Side-chain replacements in a nanobody modelled against an anti-sigma factor antagonist

The target was an anti-sigma factor antagonist from Xylanibacillus composti, or possibly one domain of it. All structures and binding effects here were computed, so read them as informed guesses rather than measurements.

Target: MKQVKFQVRTEETEQKITIVAEGELDLSTAPKLTEVIGQSVGRTDKLLEMDLGALQYIDSTGLGVMISMLKERDRLNAGVAISNIPPKIKRLFDITGVSRFLGGSRQ

Starting nanobody: QVQLVETGGGLVQAGGSLRLSCAASGNIFGIEVMGWFRQAPGKQRELVAAILLNGVTNYADSVKGRFTISRDNTKGSVYLQMNSLKPEDTAVYYCAAMRLGRLDDDYPYWGRGTQVTVSS

A model of the two together, with the target as the first chain:
Amino acid sequence: MKQVKFQVRTEETEQKITIVAEGELDLSTAPKLTEVIGQSVGRTDKLLEMDLGALQYIDSTGLGVMISMLKERDRLNAGVAISNIPPKIKRLFDITGVSRFLGGSRQ
Amino acid sequence: QVQLVETGGGLVQAGGSLRLSCAASGNIFGIEVMGWFRQAPGKQRELVAAILLNGVTNYADSVKGRFTISRDNTKGSVYLQMNSLKPEDTAVYYCAAMRLGRLDDDYPYWGRGTQVTVSS
């Protein structure tokens, strides 16, 4: 079985900061995502976007990190979005009730 | 395959309490998210509460402070303690569960639902 390294990077424009997550997000790799989120989450002057198009695996630790980011942006009254959401992640957000924090369609 | 069975529904007077239980059976390994939804007649199904394997919870605003979700990970069970019930809480309550892991190979599971009726 080929393993895909977890990689995370940011891209910034005048309007937004995009965190791009790739590979397997689990207990061993979640700290890397948490660090990158921590560098961006307080930037309330920009939209914070997380791109999940290359994400292949997630466990409860990884899901918790994403939910925490969404809740913190909501607490700060700051824009947040998740793009290229894998269908399973979309269903997880629906079942956990965090879909209401997602950009594009505010509830 | 996972089957979810809700129990604990019924008729209760406003201000009363009920405790809902959901038992998961079958291949329950890897179920990381469990939760409760409700649907009143003529309305869309809405989240009530969810709980992750690691204990993180989320609640609908309409039930915060009145309802408490909990789970027993060894039994694969999830519970909803409903206090200070109001007529507007009247609905069919559904248990839901989902595995995490690979993002290309799984579906959410739903129970059949249990009726909760709160009389004024």
């Amino acid at each position: 079985m080929k393993q895909v390294k977890f990689q995370v990077r940011t891209e910034e424009t005048e309007q937004k900061i995009t965190i791009v997550a790739e590979g397997e997000l689990d207990l061993s790799t979640a700290p890397k995502l948490t660090e990158v989120i921590g560098q961006s989450v307080g930037r309330t002057d920009k939209l914070l976007e997380m791109d999940l198009g290359a994400l292949q695996y997630i466990d409860s630790t990884g899901l918790g990190v994403m939910i925490s980011m969404l809740k913190e942006r909501d607490r700060l009254n700051a824009g947040v979005a998740i793009s290229n959401i894998p269908p399973k992640i979309k269903r997880l957000f629906d079942i956990t009730g965090v879909s209401r924090f997602l950009g594009g369609s505010r509830q | 395959q996972v089957q979810l069975v809700e129990t604990g529904g019924g008729l209760v007077q406003a201000g009363g309490s009920l405790r809902l239980s959901c038992a998961a059976s079958g291949n329950i390994f890897g179920i990381e998210v469990m939760g409760w939804f409700r649907q009143a007649p003529g309305k869309q199904r809405e989240l009530v509460a969810a709980i992750l394997l690691n204990g993180v919870t989320n609640y609908a605003d309409s039930v915060k402070g009145r309802f408490t979700i909990s789970r027993d990970n060894t039994k694969g069970s999830v519970y909803l303690q409903m206090n200070s019930l109001k007529p507007e809480d009247t609905a069919v309550y559904y248990c839901a569960a989902m595995r995490l892991g690979r993002l290309d190979d799984d579906y959410p599971y739903w129970g059949r639902g249990t009726q909760v009726t709160v009389s004024s």

Numbering is sequential along each chain, without an antibody scheme. The starting design laid CDR3 across the target's Leu55–Asp59 loop and the helix carrying Lys88, Arg91 and Leu92. Binder Glu32 in CDR1 hydrogen-bonded to target Ser60, CDR2 reached from there to Lys71 and Thr96, and framework residues Phe37 and Leu47 covered the target's Ile95–Gly97 stretch. This was the first lead.

1. Logged p.Asn58Gln/p.Gly101Ser/p.Arg102Gln, and predicted affinity worsened. In the lead, binder Asn58 and Gly101 had hydrogen-bonded to the backbone of target Thr96 and Ile58 respectively, while Arg102 formed a salt bridge with target Glu24. The variant could not be placed reliably, so no single replacement could be blamed.

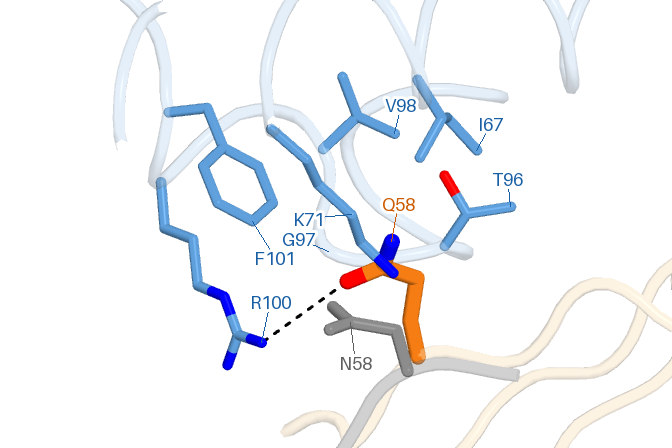
Close-up of p.Asn58Gln near target Lys71, Thr96 and Gly97, with the old side chain gray, the new one orange and target residues blue. Each close-up shows one of several predicted models, with close polar atoms joined by dashes; the text follows the consensus of the predictions, so the two can differ.

2. What p.Leu53Tyr/p.Asn54Val/p.Arg102Tyr produced in the model was tighter binding. Binder Tyr102 traded the salt bridge to target Glu24 for a hydrogen bond and packing, and still lay against target Tyr57. Val54 gave up a hydrogen bond to the target's Ser60 backbone, and Tyr53 had no consistent contact. The contacts did not reveal which replacement helped. All three went into the new lead.

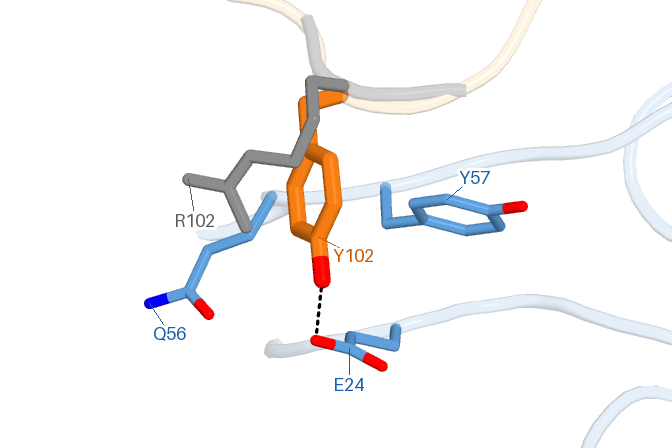
Close-up of p.Arg102Tyr with target Glu24, Gln56 and Tyr57.

3. There was reason to expect that p.Val54Asn made binding weaker. Binder Val54 had only grazed target Ser60, but the restored asparagine held no stable contact and did not recover its original hydrogen bond. This suggested that valine had contributed to the previous gain.

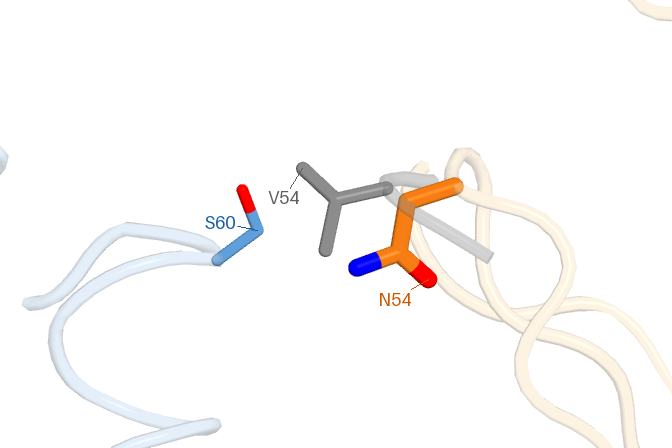
Close-up of p.Val54Asn beside target Ser60.

4. As a variant of the current lead, p.Tyr59Asp/p.Gly101Gln/p.Asp105Gln was a weaker predicted binder. Binder position 59 kept its backbone hydrogen bond to target Arg100, and position 105 remained marginal. Gln101, however, lost glycine's backbone bond to target Ile58. Glycine permits conformations that other residues resist, which may have mattered here, though the replacement was not tested alone.

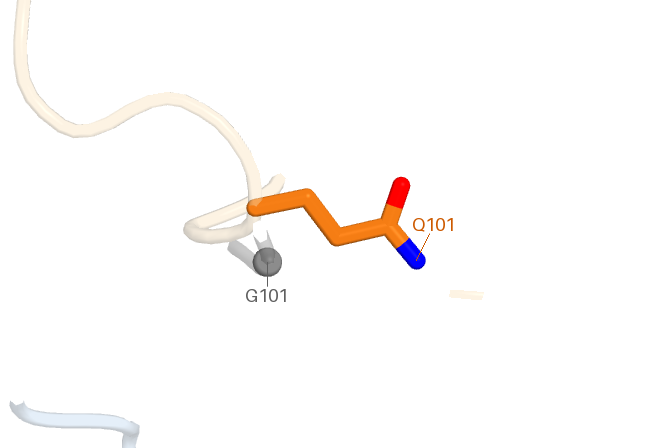
Close-up of p.Gly101Gln, with the old binder laid onto the new pose and no target residue near enough to draw.

5. With p.Leu100Gln/p.Leu103Phe/p.Asp106Ser, computed affinity worsened. Binder Leu100 had rested against target Leu63 and Leu92, Leu103 against target Leu55, Pro86 and Ile89, and Asp106 had paired with target Arg91. No dependable pose emerged. Disturbing both hydrophobic contacts and a salt bridge at once was plausibly too much.

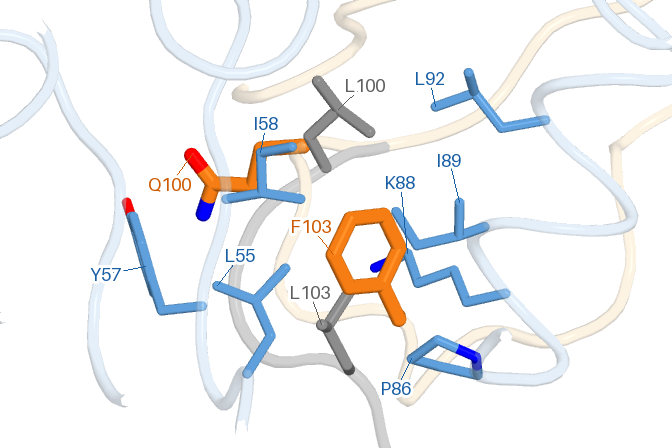
Close-up of p.Leu100Gln/p.Leu103Phe laid onto the earlier design's pose, with target Leu55, Pro86, Ile89 and Leu92.

6. The modelled effect of p.Leu100Tyr was weaker binding. The binder's new ring lay against target Tyr57 and Asp59, abandoning leucine's contacts with Ile58, Leu63 and Leu92. Tyrosine was probably too bulky for that space, and new backbone bonds from CDR2 to target Ser60 apparently did not compensate.

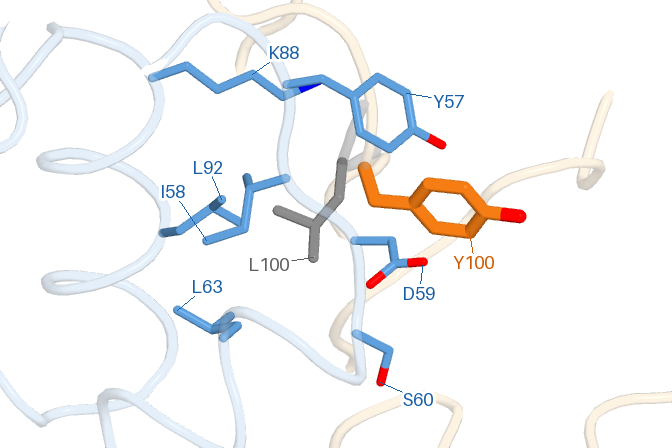
Close-up of p.Leu100Tyr with target Tyr57, Asp59, Leu63 and Leu92.

7. There was reason to expect that p.Ala96Val/p.Leu100Thr made binding much stronger. Binder Val96 reached target Ile95, which alanine had not held, and binder Val33 now touched it too. The smaller Thr100 kept target Asp59 and gained a backbone bond to Lys88 while surrendering leucine's hydrophobic contacts. Better coverage of Ile95 or an easier CDR3 fit could have explained the gain. Both replacements were carried forward.

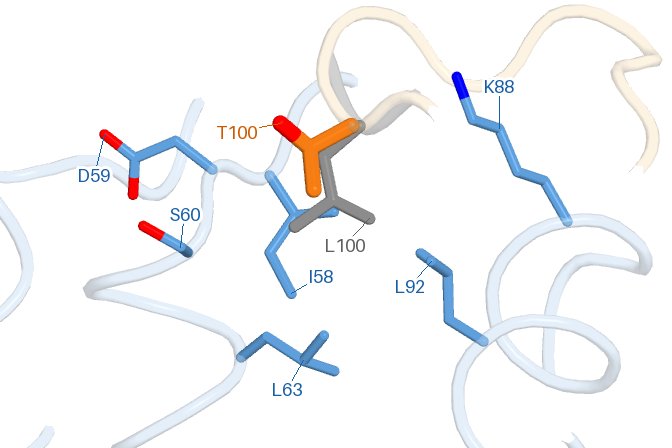
Close-up of p.Leu100Thr with target Asp59, Leu63, Lys88 and Leu92.

8. Against the current lead, p.Glu32Tyr/p.Asn58Gln/p.Met98Tyr was predicted to be a much weaker binder. Binder Tyr32 lost glutamate's hydrogen bonds to target Ser60, Gln58 lost asparagine's bonds to target Lys71 and Thr96, and Tyr98 lost methionine's contact with target Lys88. Packing alone seemed a poor substitute for those polar links, although the effects could not be separated.

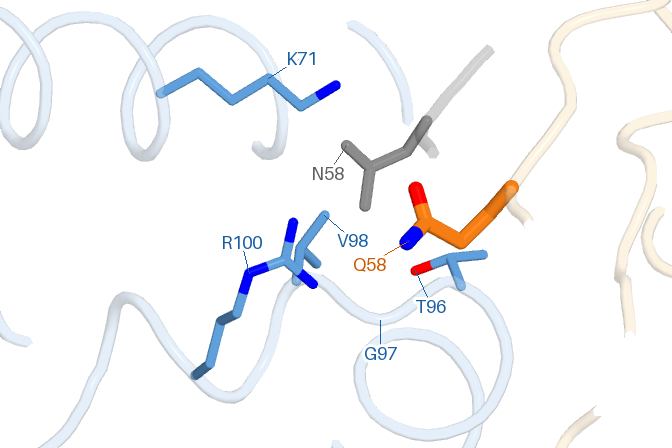
Close-up of p.Asn58Gln with target Lys71, Thr96 and Gly97.

9. Logged p.Val54Asn, this time in the newer lead, and expected affinity worsened sharply. Binder Val54 had by now settled against target Ser60 and Thr61, which asparagine merely brushed. As in round 3, a compact nonpolar side chain seemed preferable, perhaps because an amide sheds water at a cost that no hydrogen bond repaid here.

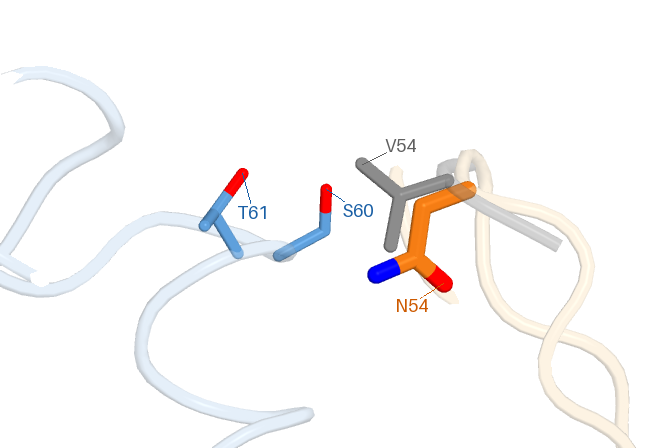
Close-up of p.Val54Asn with target Ser60 and Thr61.

10. What p.Tyr53Arg/p.Thr100Leu/p.Tyr107Arg produced was weaker predicted binding. Binder position 53 stayed peripheral. Leu100 regained target Leu63 and Leu92, but Val96 lost target Ile95. Arg107 put a positive charge beside target Arg91, where tyrosine had packed. Repulsion was a plausible contributor, so this was no clean test of leucine against threonine.

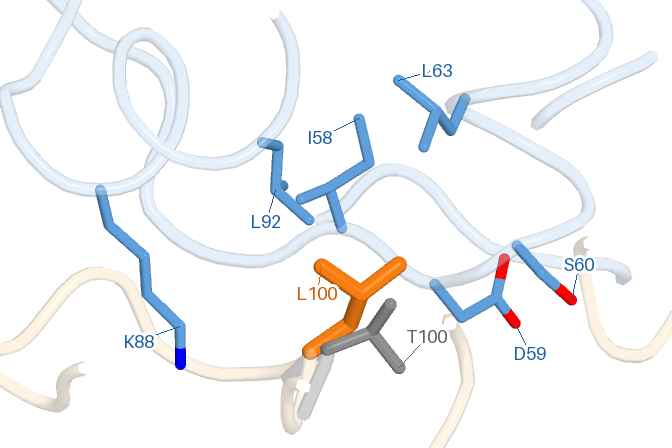
Close-up of p.Thr100Leu with target Asp59, Ser60, Leu63 and Leu92.

11. There was reason to expect that p.Tyr107Gln made binding stronger. Binder Gln107 lay against target Arg91 just as tyrosine had. Nearby, binder Asp104 gained a salt bridge to target Lys88 and a backbone bond to Arg91, while Asp105 lost its bridge to Arg91 and Thr100 its backbone bond to Lys88. The slimmer neutral side chain may have let the loop settle differently. This became the current lead.

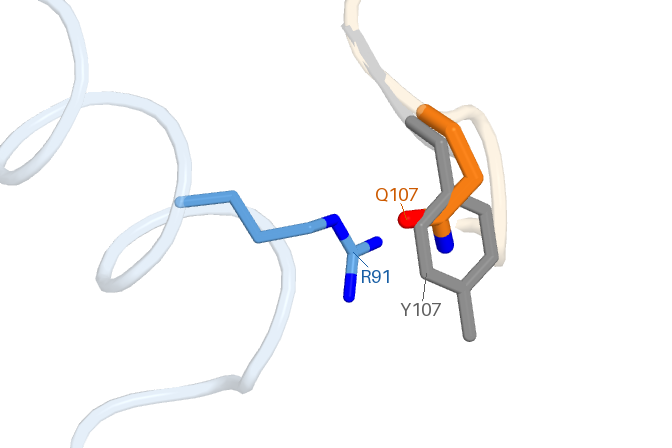
Close-up of p.Tyr107Gln beside target Arg91.

12. As a variant of the current lead, p.Asn58Tyr was a far weaker binder in the model. Binder Asn58 had hydrogen-bonded to target Lys71 and the backbone of Thr96 and Gly97. Tyrosine touched target Ile67, Lys71 and Thr96 but made none of those bonds. Together with the glutamine variants, this suggested that the site needed a short amide.

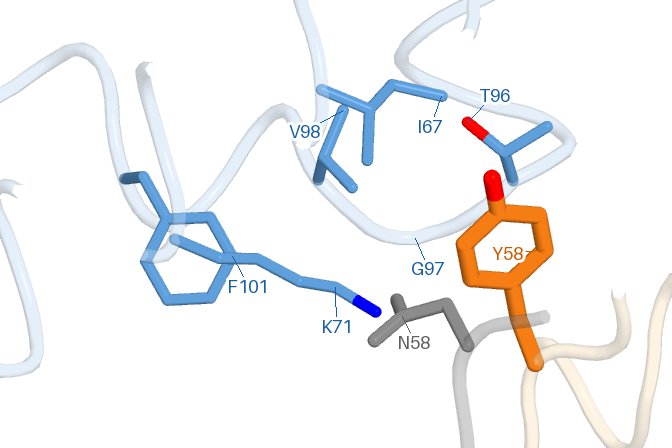
Close-up of p.Asn58Tyr with target Ile67, Lys71, Thr96 and Gly97.

13. With p.Tyr53His/p.Thr100Lys/p.Asp105Ala, predicted affinity fell steeply. Binder positions 53 and 105 were marginal before and after. Lys100 lost threonine's contact with target Asp59 and only skimmed Tyr57, forming no salt bridge despite its charge. A long side chain may have fitted poorly, though the other replacements could have contributed.

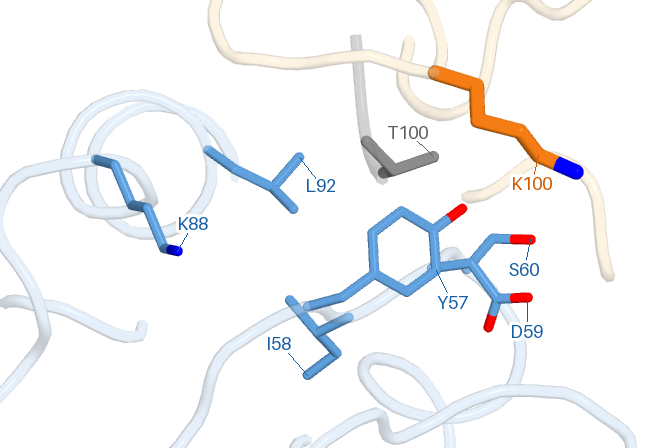
Close-up of p.Thr100Lys with target Tyr57, Asp59 and Lys88.

14. The computed result of p.Thr57Asp/p.Met98Trp/p.Asp104Tyr was much weaker binding. Binder Asp57 lost the backbone bond to target Lys71, and Tyr104 lost aspartate's links to target Lys88 and Arg91. Trp98 kept target Arg91, Leu92 and Ile95 but, like tyrosine earlier, missed Lys88. Flexible methionine perhaps followed this helix better, but neither ring was tested alone.

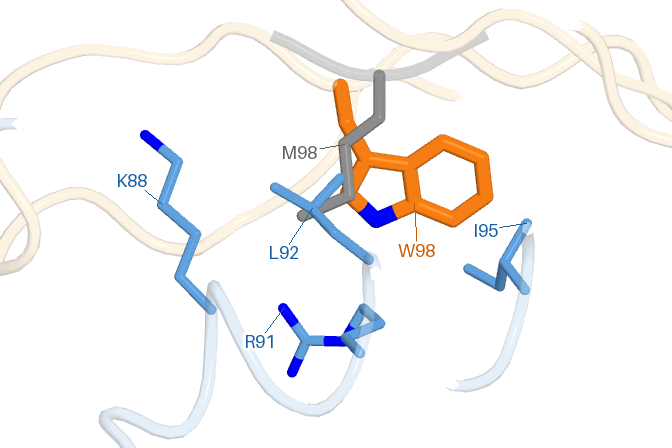
Close-up of p.Met98Trp with target Lys88, Arg91, Leu92 and Ile95.

15. There was reason to expect that p.Tyr102Arg left binding about the same. Binder Arg102 replaced the hydrogen bond to target Glu24 with a salt bridge and kept the contacts with Tyr57 and Lys88. Both side chains offer a flat face and a hydrogen-bond donor, which probably made them interchangeable. The lead kept tyrosine.

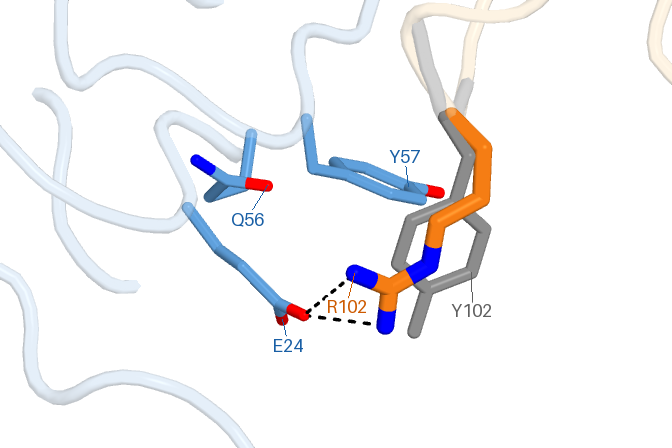
Close-up of p.Tyr102Arg with target Glu24, Gln56 and Tyr57.

16. Relative to the current lead, p.Arg99Lys/p.Leu103Lys was a much weaker predicted binder. Binder position 99 hardly engaged the target either way. Lys103 lost leucine's backbone bond to target Gln56 and all its packing on Leu55, Gln56, Tyr57, Pro86 and Ile89. A charge in that largely hydrophobic pocket was the likelier cause.

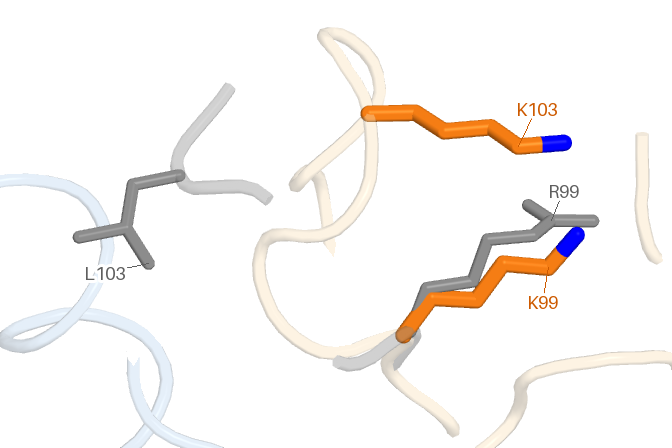
Close-up of p.Arg99Lys/p.Leu103Lys, with the old binder laid onto the new pose and no target residue near enough to draw.

The best design was the round 11 lead, carrying p.Leu53Tyr/p.Asn54Val/p.Ala96Val/p.Leu100Thr/p.Arg102Tyr/p.Tyr107Gln. It was predicted to bind far better than the start, with a confidently modelled interface.

Final nanobody: QVQLVETGGGLVQAGGSLRLSCAASGNIFGIEVMGWFRQAPGKQRELVAAILYVGVTNYADSVKGRFTISRDNTKGSVYLQMNSLKPEDTAVYYCVAMRTGYLDDDQPYWGRGTQVTVSS

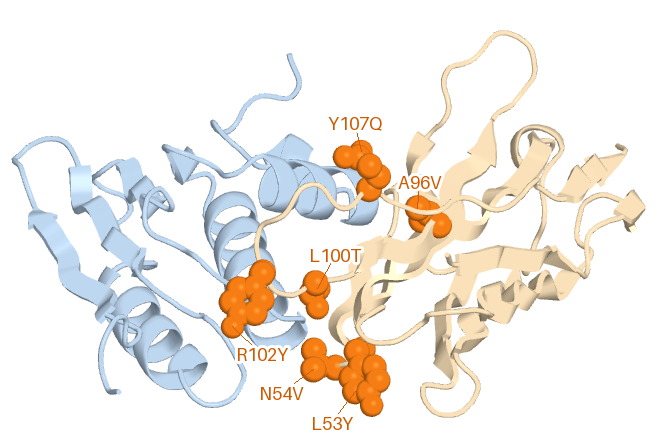
The whole final complex, with the target pale blue, the binder pale orange and side chains that differ from the start as orange spheres.

So what did this target want? Single replacements gave the clearest predictions, favoring a short amide at binder position 58 for target Lys71 and the Thr96–Gly97 backbone, valine at 54 against target Ser60 and Thr61, and neutral glutamine at 107 beside target Arg91. Either tyrosine or arginine served at 102, facing target Glu24 and Tyr57.

Less certainly, because they changed in groups, the predictions favored binder Leu103 in the hydrophobic pocket, Gly101 against the target's Ile58 backbone, flexible Met98 along the Lys88 helix, Glu32 at target Ser60 and Asp104 at target Lys88. Small Thr100 was favored together with Val96, although the latter's contact with target Ile95 did not persist in the final model. The predictions argued against rings at binder positions 58 and 100, asparagine at 54 and, more tentatively, positive charges at 100, 103 and 107.